# A nanobody against an MmcQ/YjbR family protein

The target is an MmcQ/YjbR family DNA-binding protein from Pseudoduganella ginsengisoli, possibly a single domain of it: MNIEELKQWLRGFPEALETLHSEPTNILTYKVGGKTFAYFKTSEPERWRFSFRTTPDRFLELTGMPGVKPARYMGRYHWVTIVRVAQFQEDYLRELVQWSYDKALSQLSKAKQRAIGADSEAGQQ

The starting nanobody, numbered sequentially rather than by an antibody scheme: QVQLVESGGGLVQVGGSLRLSCVVSGSIFSLSFMGWYRQAPGKRREMVADIFIGNSVDYAGSVKGRFTISRDNAKKTSYLQMNNVKPEDTGVYYCRLLQYKVYWGQGTQVTVSS

The predicted pose of the binder on its target:
């Protein structure tokens, strides 16, 4: 999966909001209900490194892999950074990111979760 | 592809009990937001029970106290325990999953007889 395919897929999550933040952070964030579930670095030398939240167990497993690091400043919350998205196995990445989205959604009220589900269904076919 | 398969439907007498199961298959790793819906003859599909991300639950007023939704993430299965069933509980029961999109099962028939 290349960066443009990944961005398109991230925008397709129910009620996902893509926001570009300039200096000092230089990130492109993806949020649901104000909760960030993924982001890209947008400045050199780290441009297009991709970060998302994981479980504690997956954090330990993933950060032991080549090309996967604890996310800067966010490692204590079990965020990881994929250095080269195109070299990461696509189906596994989709699974990991879905969990990060679900974690963000879980922090919203029942009413908001139900509303997001209803809006997503209405937008299908 | 993600698939939802309901089972456990059938004929049940008034006041009886029935347990429905929804097994989720495909490339998923959690049962984040699930629900059970039903459609009675001549009626619109209605919510029966929701289990939200974070494990809080809601029930339709007509089933509260009689039905219980639960899930087992290890088995990728959601359950609807139906107790003290009534004739108005007759209908086709569907499980529903929200992830990247909304998924529905094919439904399982529940018929309550006297």
């Amino acid at each position: 999966m290349n960066i443009e395919e990944l961005k398109q897929w991230l925008r397709g999550f129910p009620e996902a909001l893509e926001t570009l933040h300039s200096e000092p952070t230089n990130i492109l964030t993806y949020k649901v209900g104000g909760k960030t579930f993924a982001y890209f670095k947008t400045s050199e030398p780290e441009r297009w490194r991709f970060s998302f939240r994981t479980t504690p167990d997956r954090f330990l497993e993933l950060t032991g892999m080549p090309g996967v690091k604890p996310a800067r400043y966010m490692g204590r919350y079990h965020w990881v950074t994929i250095v080269r998205v195109a070299q990461f196995q696509e189906d596994y990445l989709r699974e990991l990111v879905q969990w990060s989205y679900d974690k963000a959604l879980s922090q919203l009220s029942k009413a908001k979760q139900r509303a997001i589900g209803a809006d997503s269904e209405a937008g299908q076919q | 592809q993600v698939q939802l398969v309901e089972s456990g439907g059938g004929l049940v007498q008034v006041g009886g009990s029935l347990r429905l199961s929804c097994v989720v298959s495909g490339s998923i790793f959690s049962l984040s937001f699930m629900g059970w819906y039903r459609q009675a003859p001549g009626k619109r599909r209605e919510m029966v029970a929701d289990i939200f991300i974070g494990n809080s639950v809601d029930y339709a007023g007509s089933v509260k106290g009689r039905f219980t939704i639960s899930r087992d993430n290890a088995k990728k299965t959601s359950y609807l325990q139906m107790n003290n069933v009534k004739p108005e509980d007759t209908g086709v029961y569907y499980c529903r999953l929200l992830q990247y999109k909304v998924y529905w099962g094919q439904g399982t028939q529940v018929t309550v007889s006297s």

The site is mostly helical, running from target Glu95 to Gln124, with a neighbouring loop around Phe13. All structures and effects here are computed, and none comes from a binding measurement. Each mutant is compared with the reference, the best design up to that point.

## CDR3 and the helical surface

Changing binder leucine 98 to isoleucine is predicted to weaken binding. Leu98 in CDR3 rests against target Gly117, whereas the mutant has no reliable placement. Branching nearer the backbone may fit this spot less well.

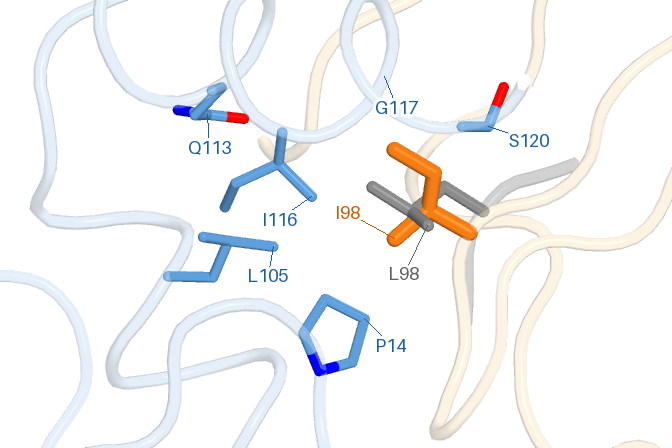
Leucine 98 to isoleucine near target Ile116, Gly117 and Ser120, with the old side chain gray, the new one orange and target residues blue. The close-ups each come from a single predicted structure, whose polar contacts are dashed; the discussion ignores those that don't recur across predictions.

With glutamine 99 changed to glutamate, predicted affinity is much lower. The binder's glutamine lies against target Gln98, and the mutant's position is uncertain. The new negative charge may be repelled by nearby target Asp102.

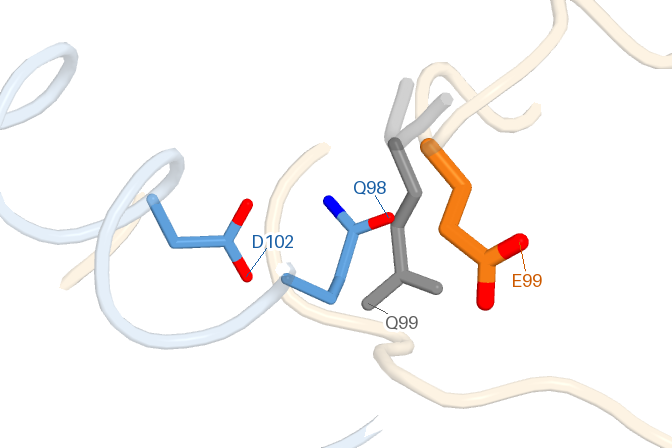
Glutamine 99 to glutamate, with target Gln98 and Asp102.

## CDR1 and CDR2 around target Gln113

Phenylalanine 33 to arginine, in CDR1, is predicted to be damaging. The ring covers target Gln113 and Arg114, while arginine yields no dependable complex. It probably trades useful packing for a positive charge beside another.

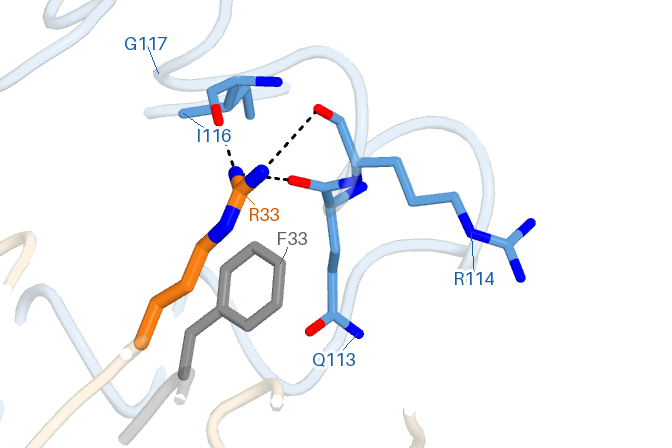
Phenylalanine 33 to arginine, with target Gln113, Arg114, Ile116 and Gly117.

In CDR2, phenylalanine 52 to isoleucine lowers predicted affinity. Phe52 leans on target Lys110 and Gln113, and the mutant cannot be placed with confidence. A flat ring likely covers these long side chains better than a short, branched group.

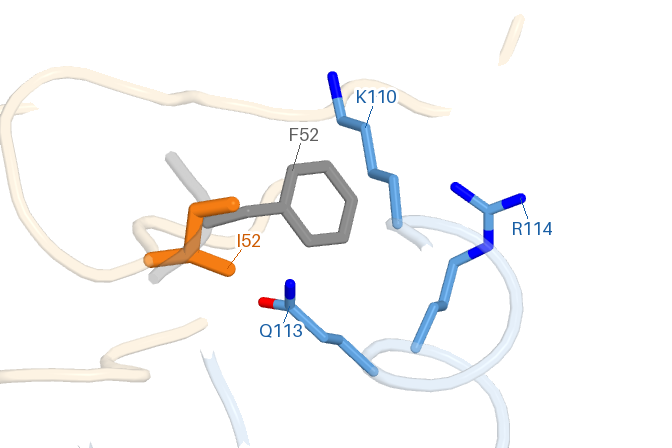
Phenylalanine 52 to isoleucine, with target Lys110, Gln113 and Arg114.

Glycine 54 to histidine is predicted to weaken binding greatly. This CDR2 glycine makes no steady target contact and the mutant's pose is unresolved, so contacts offer no explanation. The loop may need glycine's backbone freedom.

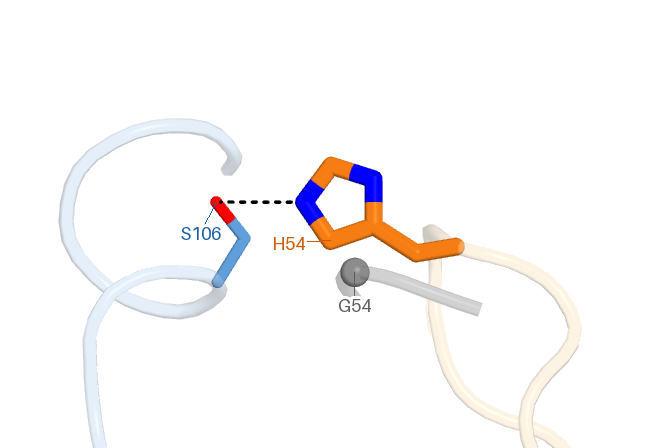
Glycine 54 to histidine, with target Ser106.

## The surface around target Gly117

Leucine 98 to phenylalanine is predicted to strengthen binding greatly. Where leucine meets only target Gly117, the ring also reaches Pro14, Ile116 and Ser120. Glycine's lack of a side chain probably leaves a hollow that the ring fills, outweighing a lost backbone hydrogen bond from binder Tyr100 to target Gln98. This mutant becomes the reference.

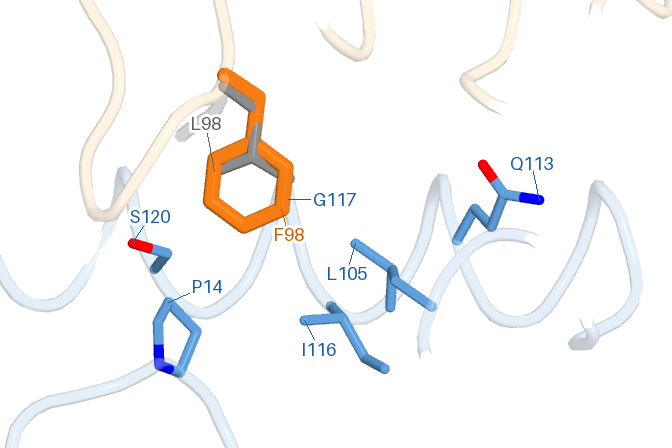
Leucine 98 to phenylalanine, with target Pro14, Ile116, Gly117 and Ser120.

With Phe98 in place, phenylalanine 52 to isoleucine gives much lower predicted affinity. The reference's Phe52 now spans target Arg114 as well as Lys110 and Gln113, and isoleucine again leaves the docking uncertain. The broad aromatic face seems to matter in both backgrounds.

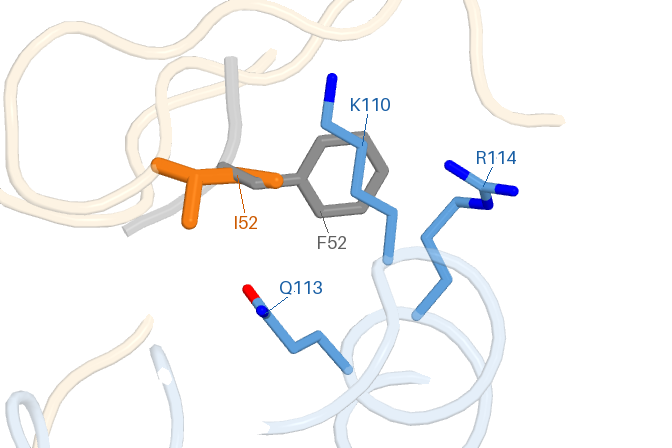
Phenylalanine 52 to isoleucine, with target Lys110, Gln113 and Arg114.

Arginine 96 to leucine, at the base of CDR3, is predicted to be very damaging. Arg96 forms a salt bridge with target Glu121, and no trustworthy pose emerges with leucine. A short hydrocarbon chain cannot supply that pairing, which likely explains the loss.

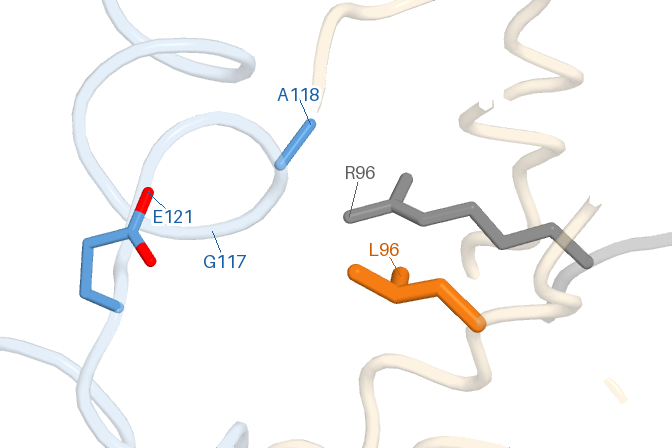
Arginine 96 to leucine, with target Gly117, Ala118 and Glu121.

Predicted affinity is far lower with phenylalanine 98 changed to threonine. The ring's contacts with target Pro14, Ile116, Gly117 and Ser120 give way to an ill-defined complex. Small, polar and branched near the backbone like isoleucine, threonine presumably leaves the hollow unfilled.

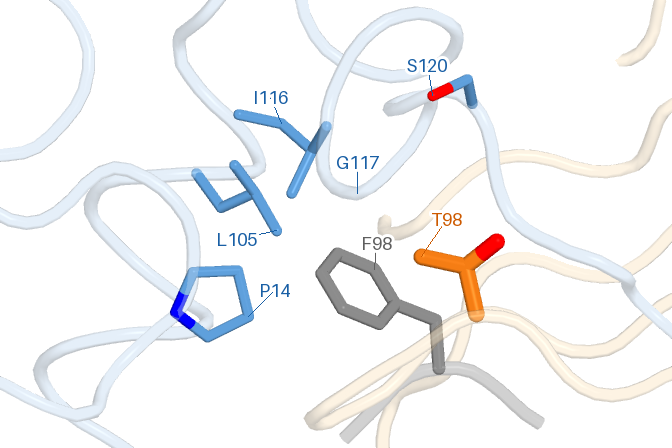
Phenylalanine 98 to threonine, with target Pro14, Ile116, Gly117 and Ser120.

## CDR3 and the charged contacts

Glutamine 99 to proline is predicted to weaken binding sharply. Glutamine touches target Gln98, but the proline mutant has no settled position. Like glutamate, proline lacks a side-chain hydrogen bond donor, and it may also distort CDR3.

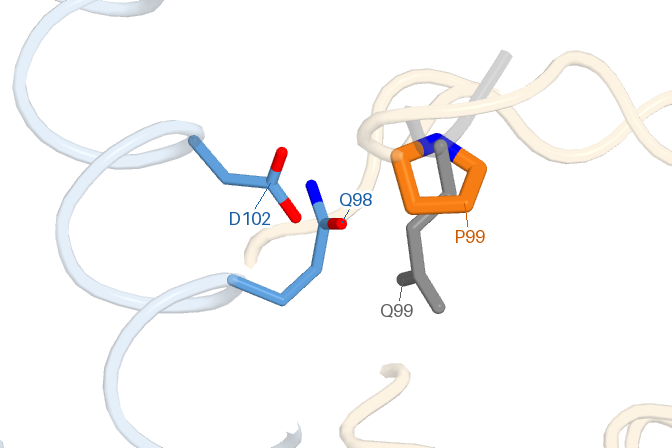
Glutamine 99 to proline, with target Gln98 and Asp102.

When aspartate 50 in CDR2 becomes leucine, predicted affinity is much lower. The salt bridge to target Arg114 goes, leucine meets Gly117 instead, and the nanobody shifts. Binder Phe33 leaves target Gln113 and Arg114 for Leu105, and binder Phe52 loses target Lys110. Binder Ser32 gains packing against target Asp102, and binder Tyr37 a hydrogen bond to the target's Gly117 backbone, but these apparently cannot compensate. The salt bridge seems to hold this side in register.

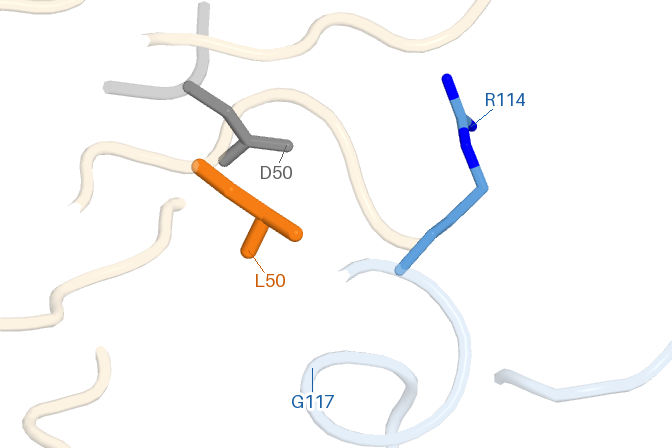
Aspartate 50 to leucine, with target Arg114 and Gly117.

Tyrosine 100 to aspartate, in CDR3, is predicted to be highly damaging. Tyrosine hydrogen-bonds to the backbone of target Trp9 and lies against Trp9, Gly12 and Phe13; aspartate only grazes Pro14, Gln98 and Ser120. Binder Ser32 also loses its hydrogen bond to target Asp102, and binder Gln99 its contact with target Gln98. A carboxylate may be costly to bury here, and little replaces what is lost.

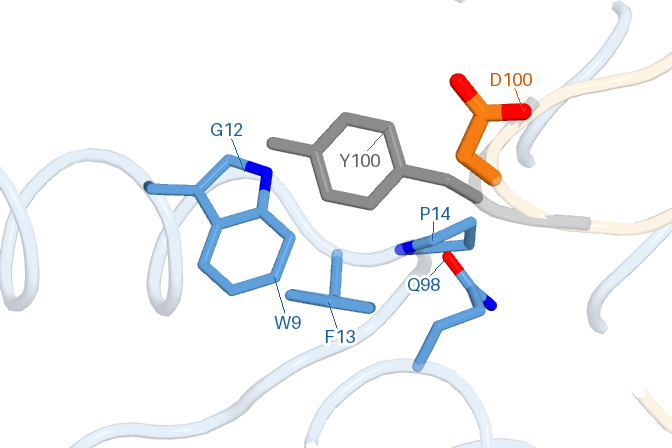
Tyrosine 100 to aspartate, with target Trp9, Gly12, Phe13, Pro14 and Gln98.

Arginine 96 to proline brings a large drop in predicted affinity. Arginine pairs with target Glu121, while proline, like leucine, gives no credible placement. The missing charge is the likely common cause, though proline may also strain the backbone.

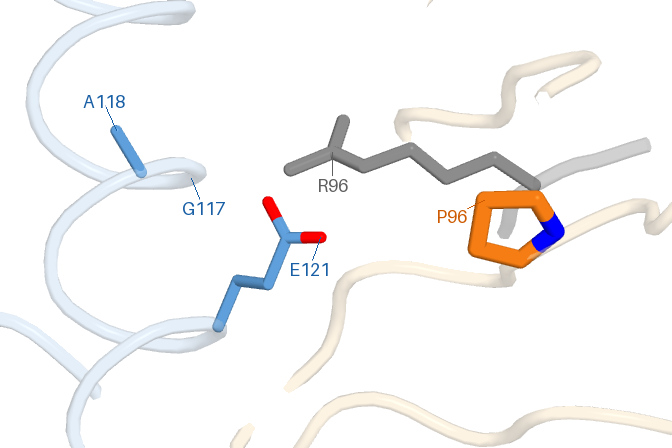
Arginine 96 to proline, with target Gly117, Ala118 and Glu121.

## The target's Phe13 loop and the Gln113–Arg114 patch

Tyrosine 100 to asparagine is predicted to be advantageous. Asparagine gives up target Trp9 and Gly12 but nestles against Phe13 and Pro14, hydrogen-bonding to Gln98 and making a backbone hydrogen bond with Ser120. Binder Leu31 now touches target Trp99 and Asp102, and binder Gln99 replaces Ser32 as the hydrogen-bond partner of that aspartate. Since the similarly sized aspartate fares so differently at position 100, the neutral amide, able to donate as well as accept, probably makes the difference. This mutant becomes the reference, keeping Phe98.

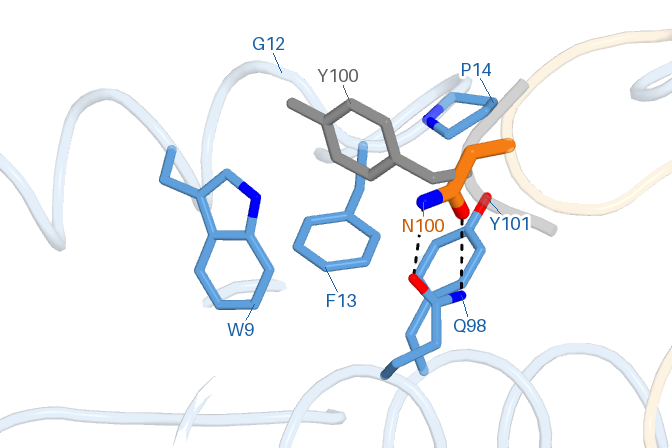
Tyrosine 100 to asparagine, with target Trp9, Phe13, Pro14, Gln98 and Tyr101.

Phenylalanine 33 to aspartate is predicted to weaken binding severely. The ring still covers target Gln113 and Arg114 in the reference, and the mutant's binding mode is unclear. A charge complementary to Arg114 seems no substitute for that packing.

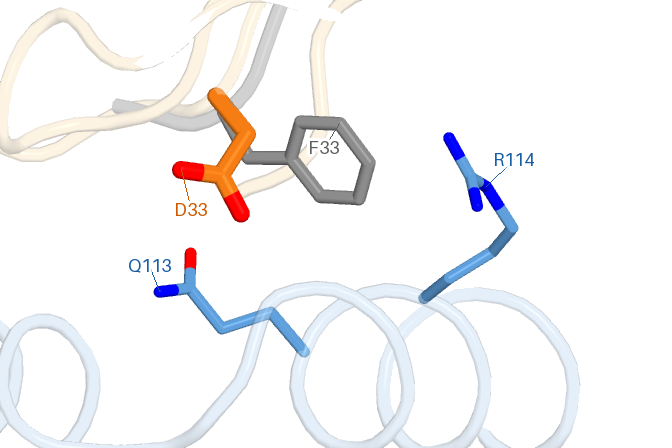
Phenylalanine 33 to aspartate, laid onto the earlier design's pose, with target Gln113 and Arg114.

Phenylalanine 33 to arginine, in this background, leaves predicted affinity far lower. The ring's contact with target Gln113 and Arg114 is again exchanged for an uncertain pose. Both charges fare poorly here, suggesting that the nonpolar face is what counts.

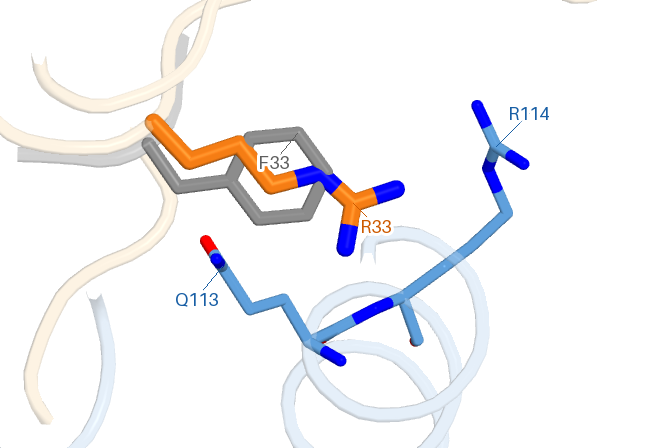
Phenylalanine 33 to arginine, laid onto the earlier design's pose, with target Gln113 and Arg114.

## The whole interface

The best design carries leucine 98 to phenylalanine and tyrosine 100 to asparagine. Its interface is confidently modelled, and its predicted affinity is much higher than the starting nanobody's.

Final sequence: QVQLVESGGGLVQVGGSLRLSCVVSGSIFSLSFMGWYRQAPGKRREMVADIFIGNSVDYAGSVKGRFTISRDNAKKTSYLQMNNVKPEDTGVYYCRLFQNKVYWGQGTQVTVSS

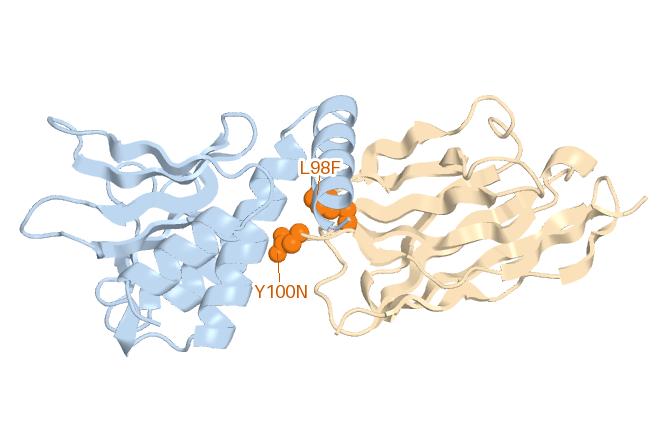
The final complex, with the target pale blue, the binder pale orange and the side chains that differ from the start as orange spheres.

The predictions favor aromatic rings at three binder positions: Phe98 over target Gly117 and its neighbours, and Phe33 and Phe52 against the long side chains around target Gln113. They also favor binder Asp50 paired with target Arg114, and binder Arg96 with target Glu121. In CDR3, neutral amides are preferred at 99 and 100, where they hydrogen-bond to target Asp102 and Gln98 respectively.

They argue against smaller side chains at 52 or 98, either charge at 33, acids at 99 or 100, proline at 96 or 99, leucine in place of Asp50 or Arg96, and histidine in place of Gly54.